The target is a probable thioredoxin from Archaeoglobus fulgidus.

Target sequence: MVMMKLFTSPTCPYCPKAEKVVSKVAKEEGVLAINLPVNTDEGLKEALKFGIRGVPALVINDKYLILGVPDEGELRQLIRKLKGGEEYGAS

Starting antibody Fv, numbered sequentially along each chain: VH: QVQLVQSGAEVKKPGASVKVSCKASGYTFTDYLINWVRQAPGQGLEWMGEIMPKLDYTYYDEKFQGRVTMTRDTSISTAYMELSRLRSDDTAVYYCARIPFLLYESGVYWGQGTTVTVSS VL: DIQMTQSPSFLSASVGDRVTITCRASQSIIDYLAWYQQKPEKAPKRLIYKADSLESGVPSRFSGSGSGTEFTLTISSLQPEDFATYYCQQSLNRTLTFGQGTKLEIK

Folding the sequences together gives this model.
Amino acid sequence: MVMMKLFTSPTCPYCPKAEKVVSKVAKEEGVLAINLPVNTDEGLKEALKFGIRGVPALVINDKYLILGVPDEGELRQLIRKLKGGEEYGAS
Amino acid sequence: QVQLVQSGAEVKKPGASVKVSCKASGYTFTDYLINWVRQAPGQGLEWMGEIMPKLDYTYYDEKFQGRVTMTRDTSISTAYMELSRLRSDDTAVYYCARIPFLLYESGVYWGQGTTVTVSS
Amino acid sequence: DIQMTQSPSFLSASVGDRVTITCRASQSIIDYLAWYQQKPEKAPKRLIYKADSLESGVPSRFSGSGSGTEFTLTISSLQPEDFATYYCQQSLNRTLTFGQGTKLEIK
């Protein structure tokens, strides 16, 4: 299953744009997306797990990190690849 | 006003441990990461690790993994860094610093430094 | 591991000179780069964050530029109080890495 975690902060000027892009792609592709504000305990803990020191930042399936506002087309392409192919992986 | 006050200078023998304290005031201690950075004589700055007091989170640079322990006591707003199995090349000034989690934010504050000398 | 290399390691200049210090990262760090000033026997002081943003209270003669792997700190008109060692610091990930430093002496 595909899951997107978008890290934000209340004072981040580009976070609303990132939220719109992620929300749109999640709805179109039928995948889960959650917002994790870094001023909450859960958001901070998750951001520290991934070593995130700036927002917006997007983590997909706890593996793929995108810094800044995601490109909508590239994000859609990645989400479709992850949905359509069960990736064989040694992790 | 934000202030980080560190414990005094230490002289240690090889094989011993040292524990440096960093007492914070002027802000909510549990809301901010504390970083530890050292500087050997005539050398540059070397990041050792960080602690998030609210979450009991620590992360250490690989070089110090297994020798360093970072702790805190939230009741007295104090962070600690303990370095064990000391050797002569651990001689340095040790700093605590409050560095913003979001690095493009203002508010970097440093302690005054603690000189640790390791000699036989 | 991201490695930061500064150039030059040592610089001697006169009051009023324009000086430039460069910092190279071993991989792209986008704009997650800070510049620090450290005077003898003092803690470091951050001057610039996010490559080109001045900290409050830092004189406007200091400026930063760059992105990706190559960054520059410029002092447009060197003052006597600018004698110090300067460090760049990457902050793309939680393992914060400093450059080796540039010692600036005033002739």
């Amino acid at each position: 299953m595909v899951m997107m975690k978008l890290f934000t902060s209340p004072t981040c000027p580009y976070c609303p744009k990132a939220e719109k892009v992620v929300s749109k792609v999640a709805k179109e592709e039928g995948v889960l997306a959650i917002n994790l504000p870094v001023n909450t305990d859960e958001g901070l803990k998750e951001a520290l797990k991934f070593g995130i020191r700036g927002v917006p930042a997007l983590v997909i399936n706890d593996k793929y990190l995108i810094l800044g506002v995601p490109d909508e087309g590239e994000l859609r392409q990645l989400i479709r690849k992850l949905k359509g192919g069960e990736e064989y992986g040694a992790s | 006003q934000v202030q980080l006050v560190q414990s005094g200078a230490e002289v240690k023998k090889p094989g011993a441990s040292v524990k440096v304290s960093c007492k914070a005031s002027g802000y909510t201690f549990t809301d901010y990461l504390i970083n530890w950075v050292r500087q050997a004589p005539g050398q540059g700055l070397e990041w050792m690790g960080e602690i998030m007091p609210k979450l009991d989170y620590t992360y250490y640079d690989e070089k110090f993994q297994g020798r360093v322990t970072m702790t805190r006591d939230t009741s007295i707003s104090t962070a600690y860094m303990e370095l064990s199995r000391l050797r002569s090349d651990d001689t340095a000034v040790y700093y605590c610093a409050r560095i913003p989690f979001l690095l493009y934010e203002s508010g970097v504050y440093w302690g005054q430094g603690t000189t640790v000398t390791v000699s036989s | 591991d991201i490695q930061m290399t500064q150039s030059p390691s040592f610089l001697s200049a006169s009051v009023g000179d324009r000086v430039t210090i460069t910092c190279r990262a071993s991989q792209s760090i986008i704009d997650y780069l800070a510049w620090y000033q450290q005077k003898p026997e003092k803690a470091p002081k951050r001057l610039i964050y996010k490559a080109d943003s001045l900290e409050s209270g830092v004189p406007s003669r200091f400026s930063g530029s760059g992105s990706g792997t190559e960054f520059t700190l410029t002092i447009s008109s060197l003052q006597p109080e600018d004698f110090a060692t300067y460090y760049c610091q990457q902050s793309l990930n939680r393992t914060l890495t400093f450059g080796q430093g540039t010692k600036l002496e005033i002739k």

Every structure and binding outcome here is computed, not measured.

## Mutant 1

Were the binder to take on heavy S106P, the predicted result would be no real change in binding. Neither serine nor proline at this CDR-H3 position keeps hold of the target, and the starting design stays.

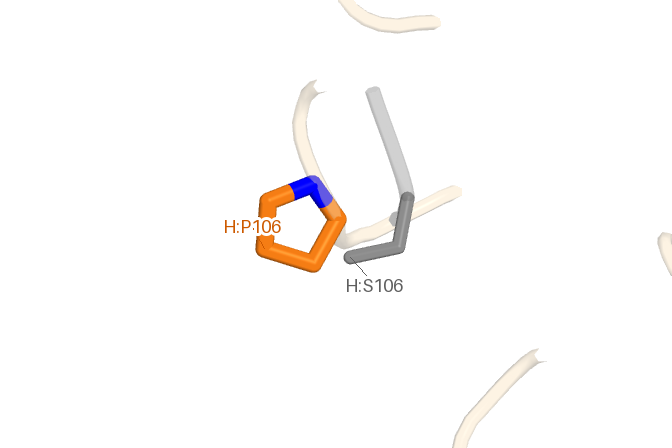
Heavy S106P, old side chain gray and new orange; target residues, blue when drawn, are too distant here. Each close-up shows one of several predicted models, with close polar atoms joined by dashes; the text counts only contacts that most of the models share.

## Mutant 2

Carrying heavy M52V/L103P and light N93R, the modelled complex appears less stable than the best design so far. Methionine spans target L44 and L48, while the shorter valine reaches only L48. Proline, lacking an amide hydrogen, loses the backbone hydrogen bond to target R53, and the new arginine only grazes the target. This mutant alone cannot apportion the blame.

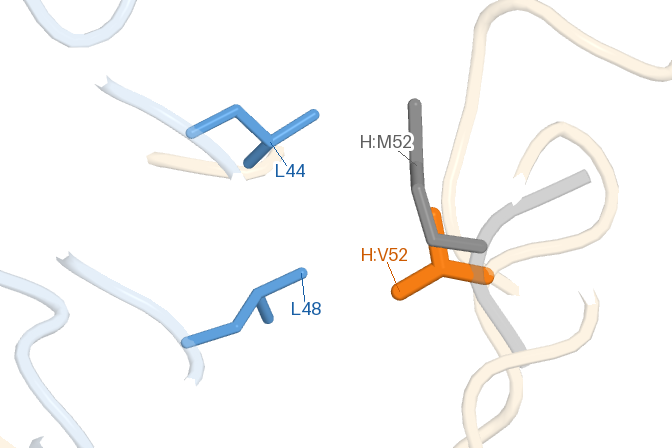
Heavy M52V beside target L44 and L48.

## Mutant 3

Heavy E50N/L55Q with light R94T is predicted to weaken binding greatly. The old residues supply a salt bridge to target R53, packing against L44 and K45, and hydrogen bonds to the L48 and K49 backbone. Losing these together plausibly explains the drop, but the new pose is too uncertain to read.

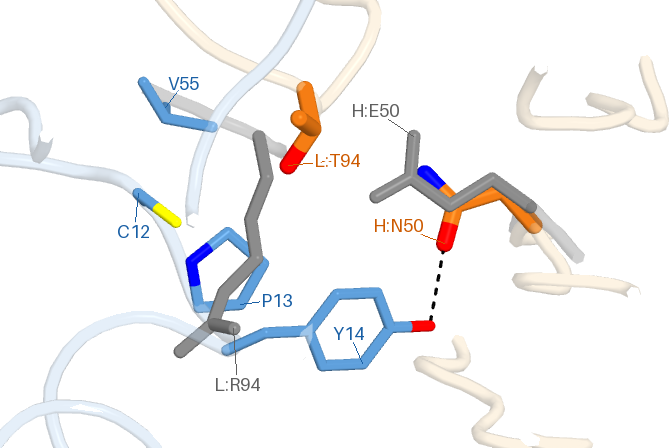
Light R94T and heavy E50N near target C12, P13, Y14 and V55, with the old binder overlaid on the new pose.

## Mutant 4

Once heavy Y104M is in the sequence, expected affinity is about unchanged. Tyrosine rests on target G54 and hydrogen-bonds to the V55 backbone, whereas methionine hardly reaches V55. Light Y32 picks up a bond to that backbone, which may compensate.

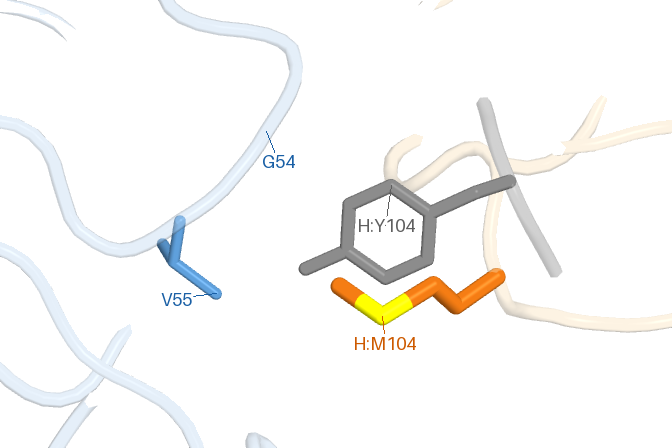
Heavy Y104M beside target G54 and V55.

## Mutant 5

The heavy M52N/L103P plus light R94T variant is predicted to engage the target far less strongly than the best design so far. It replaces the methionine covering target L44 and L48, a backbone partner of R53, and the arginine bonding to L48 and K49. No reliable pose emerges, as with the earlier mutant containing light R94T.

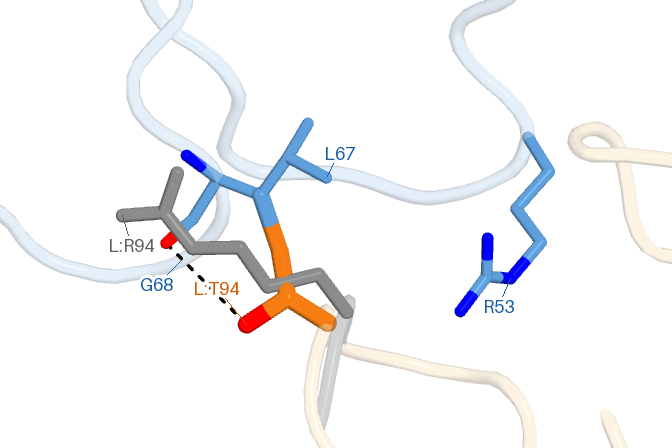
Light R94T near target R53, L67 and G68, with the old binder overlaid on the new pose.

## Mutant 6

Adopting heavy M52I/L103W and light L96E would bring a predicted loss of binding. Tryptophan keeps the contacts with target R53, and glutamate adds a salt bridge to it. However, isoleucine misses target L44, and light R94 loses its bonds to the target's L48 and K49 backbone. An extra charge pair is apparently no guarantee.

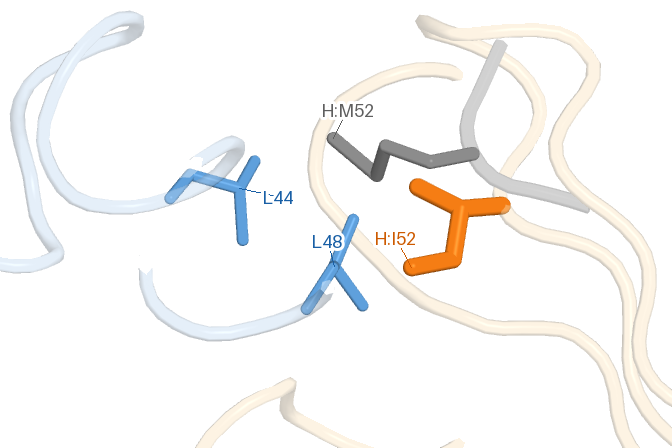
Heavy M52I beside target L44 and L48.

## Mutant 7

With heavy K54R/I99T and light N93G, the computed complex looks about as stable as the best design so far. Arginine preserves the salt bridge to target D41, and heavy position 99 makes no lasting contact either way. The glycine backbone bonds to target R53, perhaps offsetting the bonds light R94 loses to target L48 and K49.

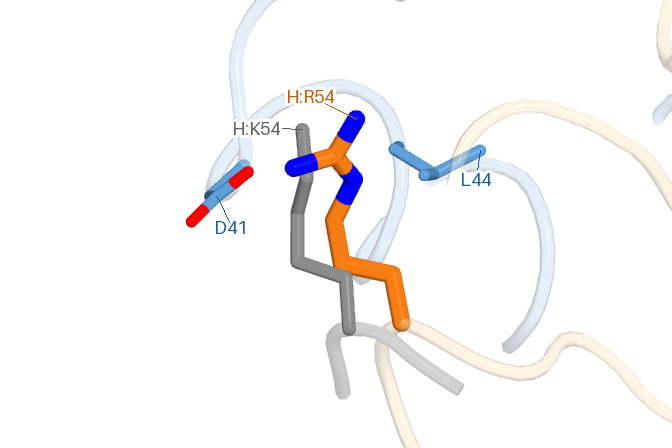
Heavy K54R beside target D41 and L44.

## Mutant 8

Heavy P100S is predicted to leave binding much the same. Neither residue contacts the target steadily, so CDR-H3 seems not to need proline's rigidity here.

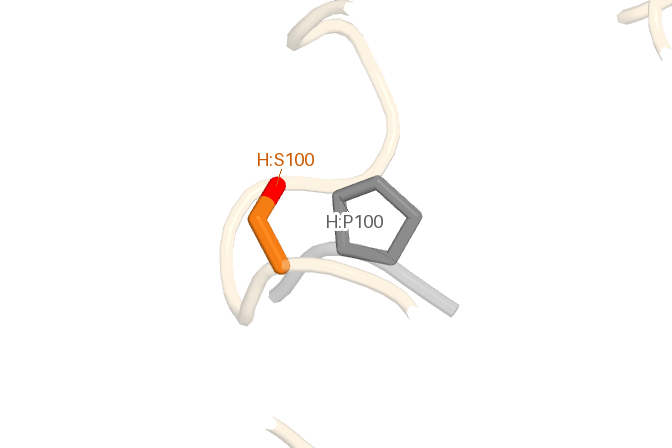
Heavy P100S, with no target residue close enough to draw.

## Mutant 9

With heavy K54Y in place, predicted affinity is lower. The salt bridge to target D41 gives way to a hydrogen bond and packing, while heavy M52 and L55 both lose target L44. The bulky ring may disturb how CDR-H2 sits against this helix.

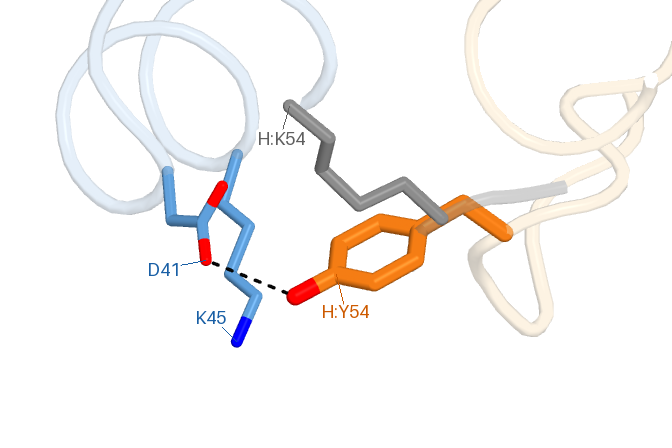
Heavy K54Y beside target D41 and K45.

## Mutant 10

The heavy K54N/L55M plus light I30L variant binds about as strongly in the model as the best design so far. Asparagine only brushes target D41, methionine keeps L44 but not K45, and leucine still covers L67. The salt bridge thus looks dispensable here, suggesting that tyrosine's problem goes beyond lost charge.

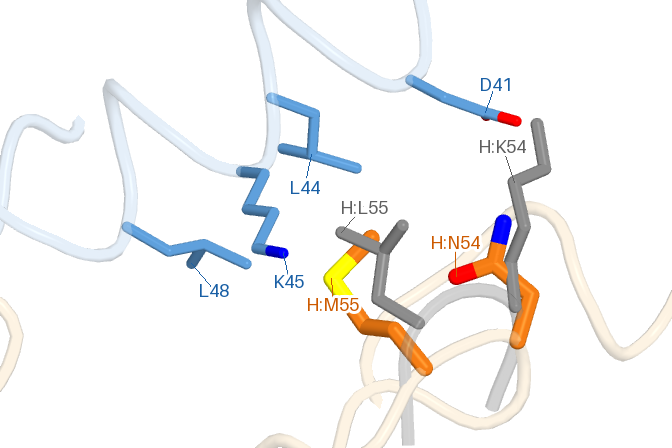
Heavy K54N/L55M beside target D41, L44, K45 and L48.

## Mutant 11

Were the binder to take on heavy L103P alone, predicted binding would hold steady. Proline still lies against target R53 without the backbone bond, and heavy E105 gains a hydrogen bond to target T11. The losses in mutants 2 and 5 therefore probably involve their other changes.

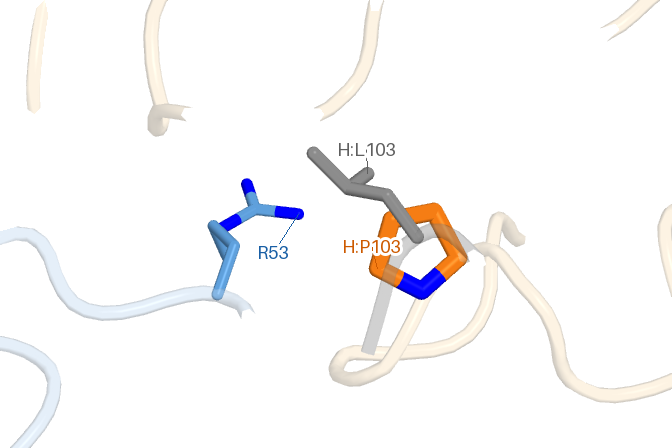
Heavy L103P beside target R53.

## Mutant 12

Carrying heavy M52W/Y57F/E105N, the modelled complex appears less stable than the best design so far. Tryptophan spreads over target D41, L44, K45 and L48, phenylalanine keeps L48, and asparagine bonds to T11. Meanwhile heavy L55 loses target L44, heavy F101 loses target V38, and heavy L103 loses its bond to target R53. The large indole may be displacing its neighbours.

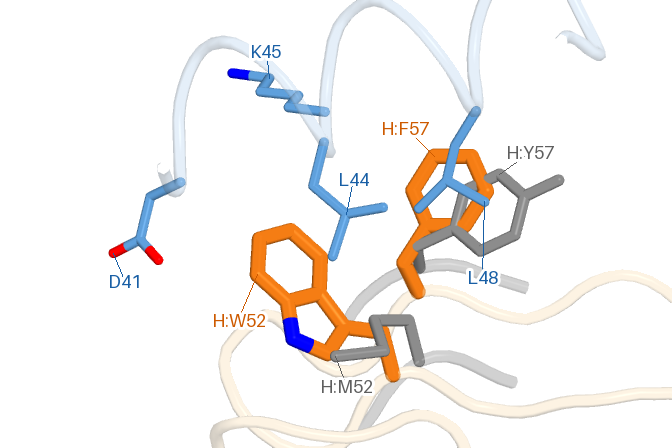
Heavy M52W/Y57F beside target D41, L44, K45 and L48.

## Mutant 13

Heavy L103S is predicted to strengthen binding. Serine retains the backbone-to-backbone bond with target R53 and trades leucine's packing for a side-chain hydrogen bond to the same backbone. A small hydroxyl likely suits this loop's exposed peptide groups. This becomes the best design so far.

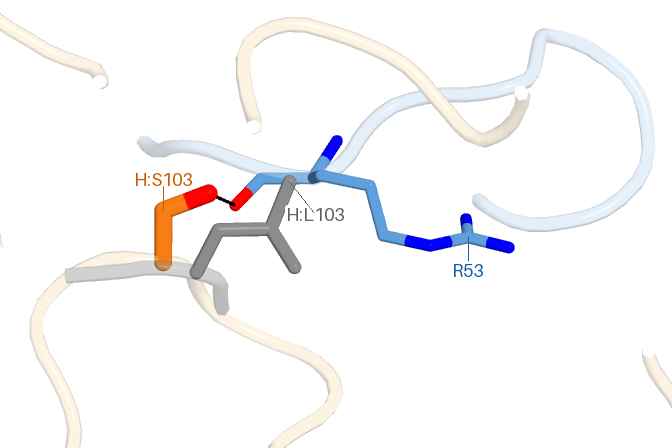
Heavy L103S beside target R53.

## Mutant 14

Once light I30N/S91D/N93R is added, expected affinity is essentially unchanged. Aspartate forms a salt bridge with target R53, but heavy E50 loses its own, so one acid seems simply to replace another. Asparagine loosens the contact with target L67, and arginine only skims L65. These changes are not kept.

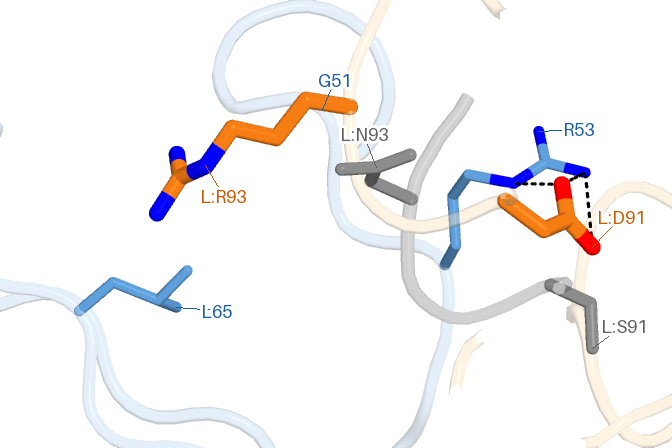
Light S91D/N93R beside target G51, R53 and L65.

## Mutant 15

The heavy D31G/I99T plus light S91I variant is predicted to engage the target more strongly than the best design so far. Neither heavy position contacts the target steadily, and light 91 only grazes target R53 before and after. Heavy S103 and light Y32 gain packing on that arginine, but light R94 brings a like charge near it. The contacts do not clearly explain the gain. All three changes carry forward.

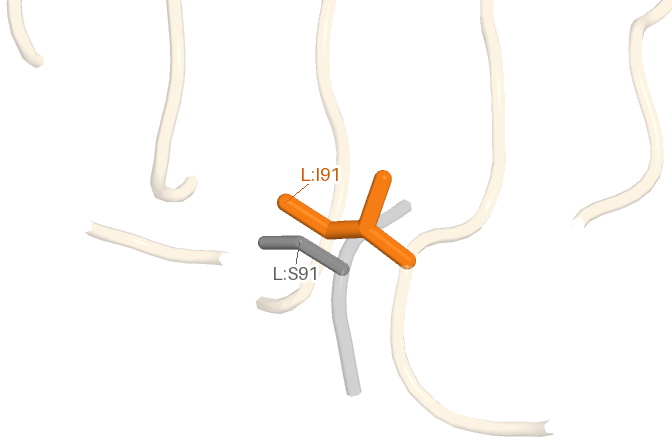
Light S91I, with no target residue close enough to draw.

## Mutant 16

Adding heavy S106P to this background would make no appreciable difference to predicted binding. The position again has no lasting contact, although heavy L102 regains target V38. Serine stays.

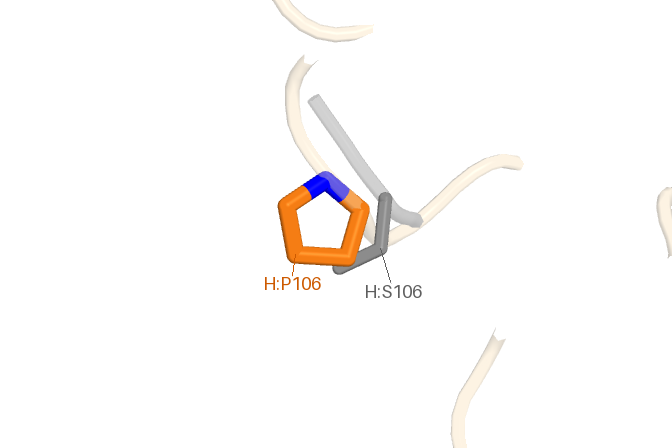
Heavy S106P, with no target residue close enough to draw.

## Mutant 17

Carrying light D52R/I91V/N93G, the computed complex appears slightly more stable than the best design so far. Light 52 has no steady contact, and light 91 remains marginal. The backbones of light G93 and R94 now bond to target R53, and the close approach of like charges disappears. Glycine's flexibility may help CDR-L3 settle, though its effect is not isolated. These changes are kept.

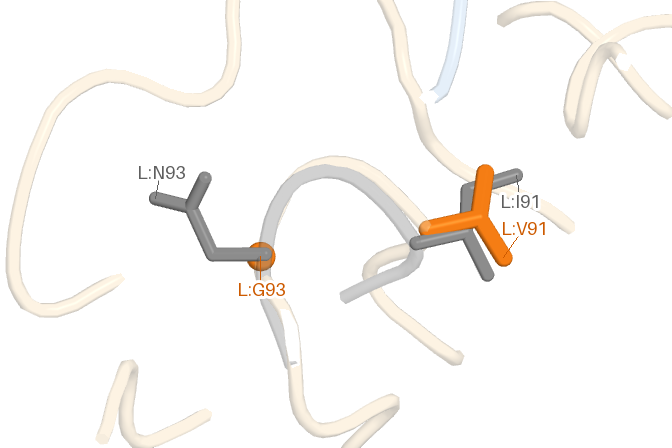
Light I91V/N93G, with no target residue close enough to draw.

## What the predictions favor

The best design overall is mutant 17, predicted to bind far better than the start, with a confidently modelled interface. It carries heavy D31G/I99T/L103S and light D52R/S91V/N93G.

Final sequence: VH: QVQLVQSGAEVKKPGASVKVSCKASGYTFTGYLINWVRQAPGQGLEWMGEIMPKLDYTYYDEKFQGRVTMTRDTSISTAYMELSRLRSDDTAVYYCARTPFLSYESGVYWGQGTTVTVSS VL: DIQMTQSPSFLSASVGDRVTITCRASQSIIDYLAWYQQKPEKAPKRLIYKARSLESGVPSRFSGSGSGTEFTLTISSLQPEDFATYYCQQVLGRTLTFGQGTKLEIK

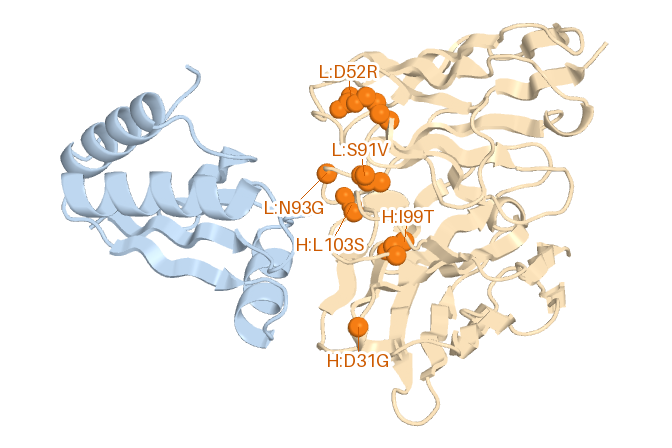
The whole final complex, target pale blue and binder pale orange, with side chains that differ from the start as orange spheres.

The predictions favor hydrophobic cover for the target helix bearing L44 and L48, supplied by heavy M52, L55, Y57 and F101. Beside it, lysine or arginine at heavy 54 pairs with target D41. Heavy L102 and Y104 cover target G54 and V55, while aliphatic light I30 and L92 meet target L67.

Target R53 is the polar hub. It is best served by an acid at heavy 50, a small hydroxyl at heavy 103 (the only gain traced to a single change), and backbone bonds from light G93 and R94.

Avoid tyrosine at heavy 54, and expect little from a second acid near target R53. Keep heavy M52 and light R94 as well: every mutant replacing either has weaker predicted binding, although each also carries other changes.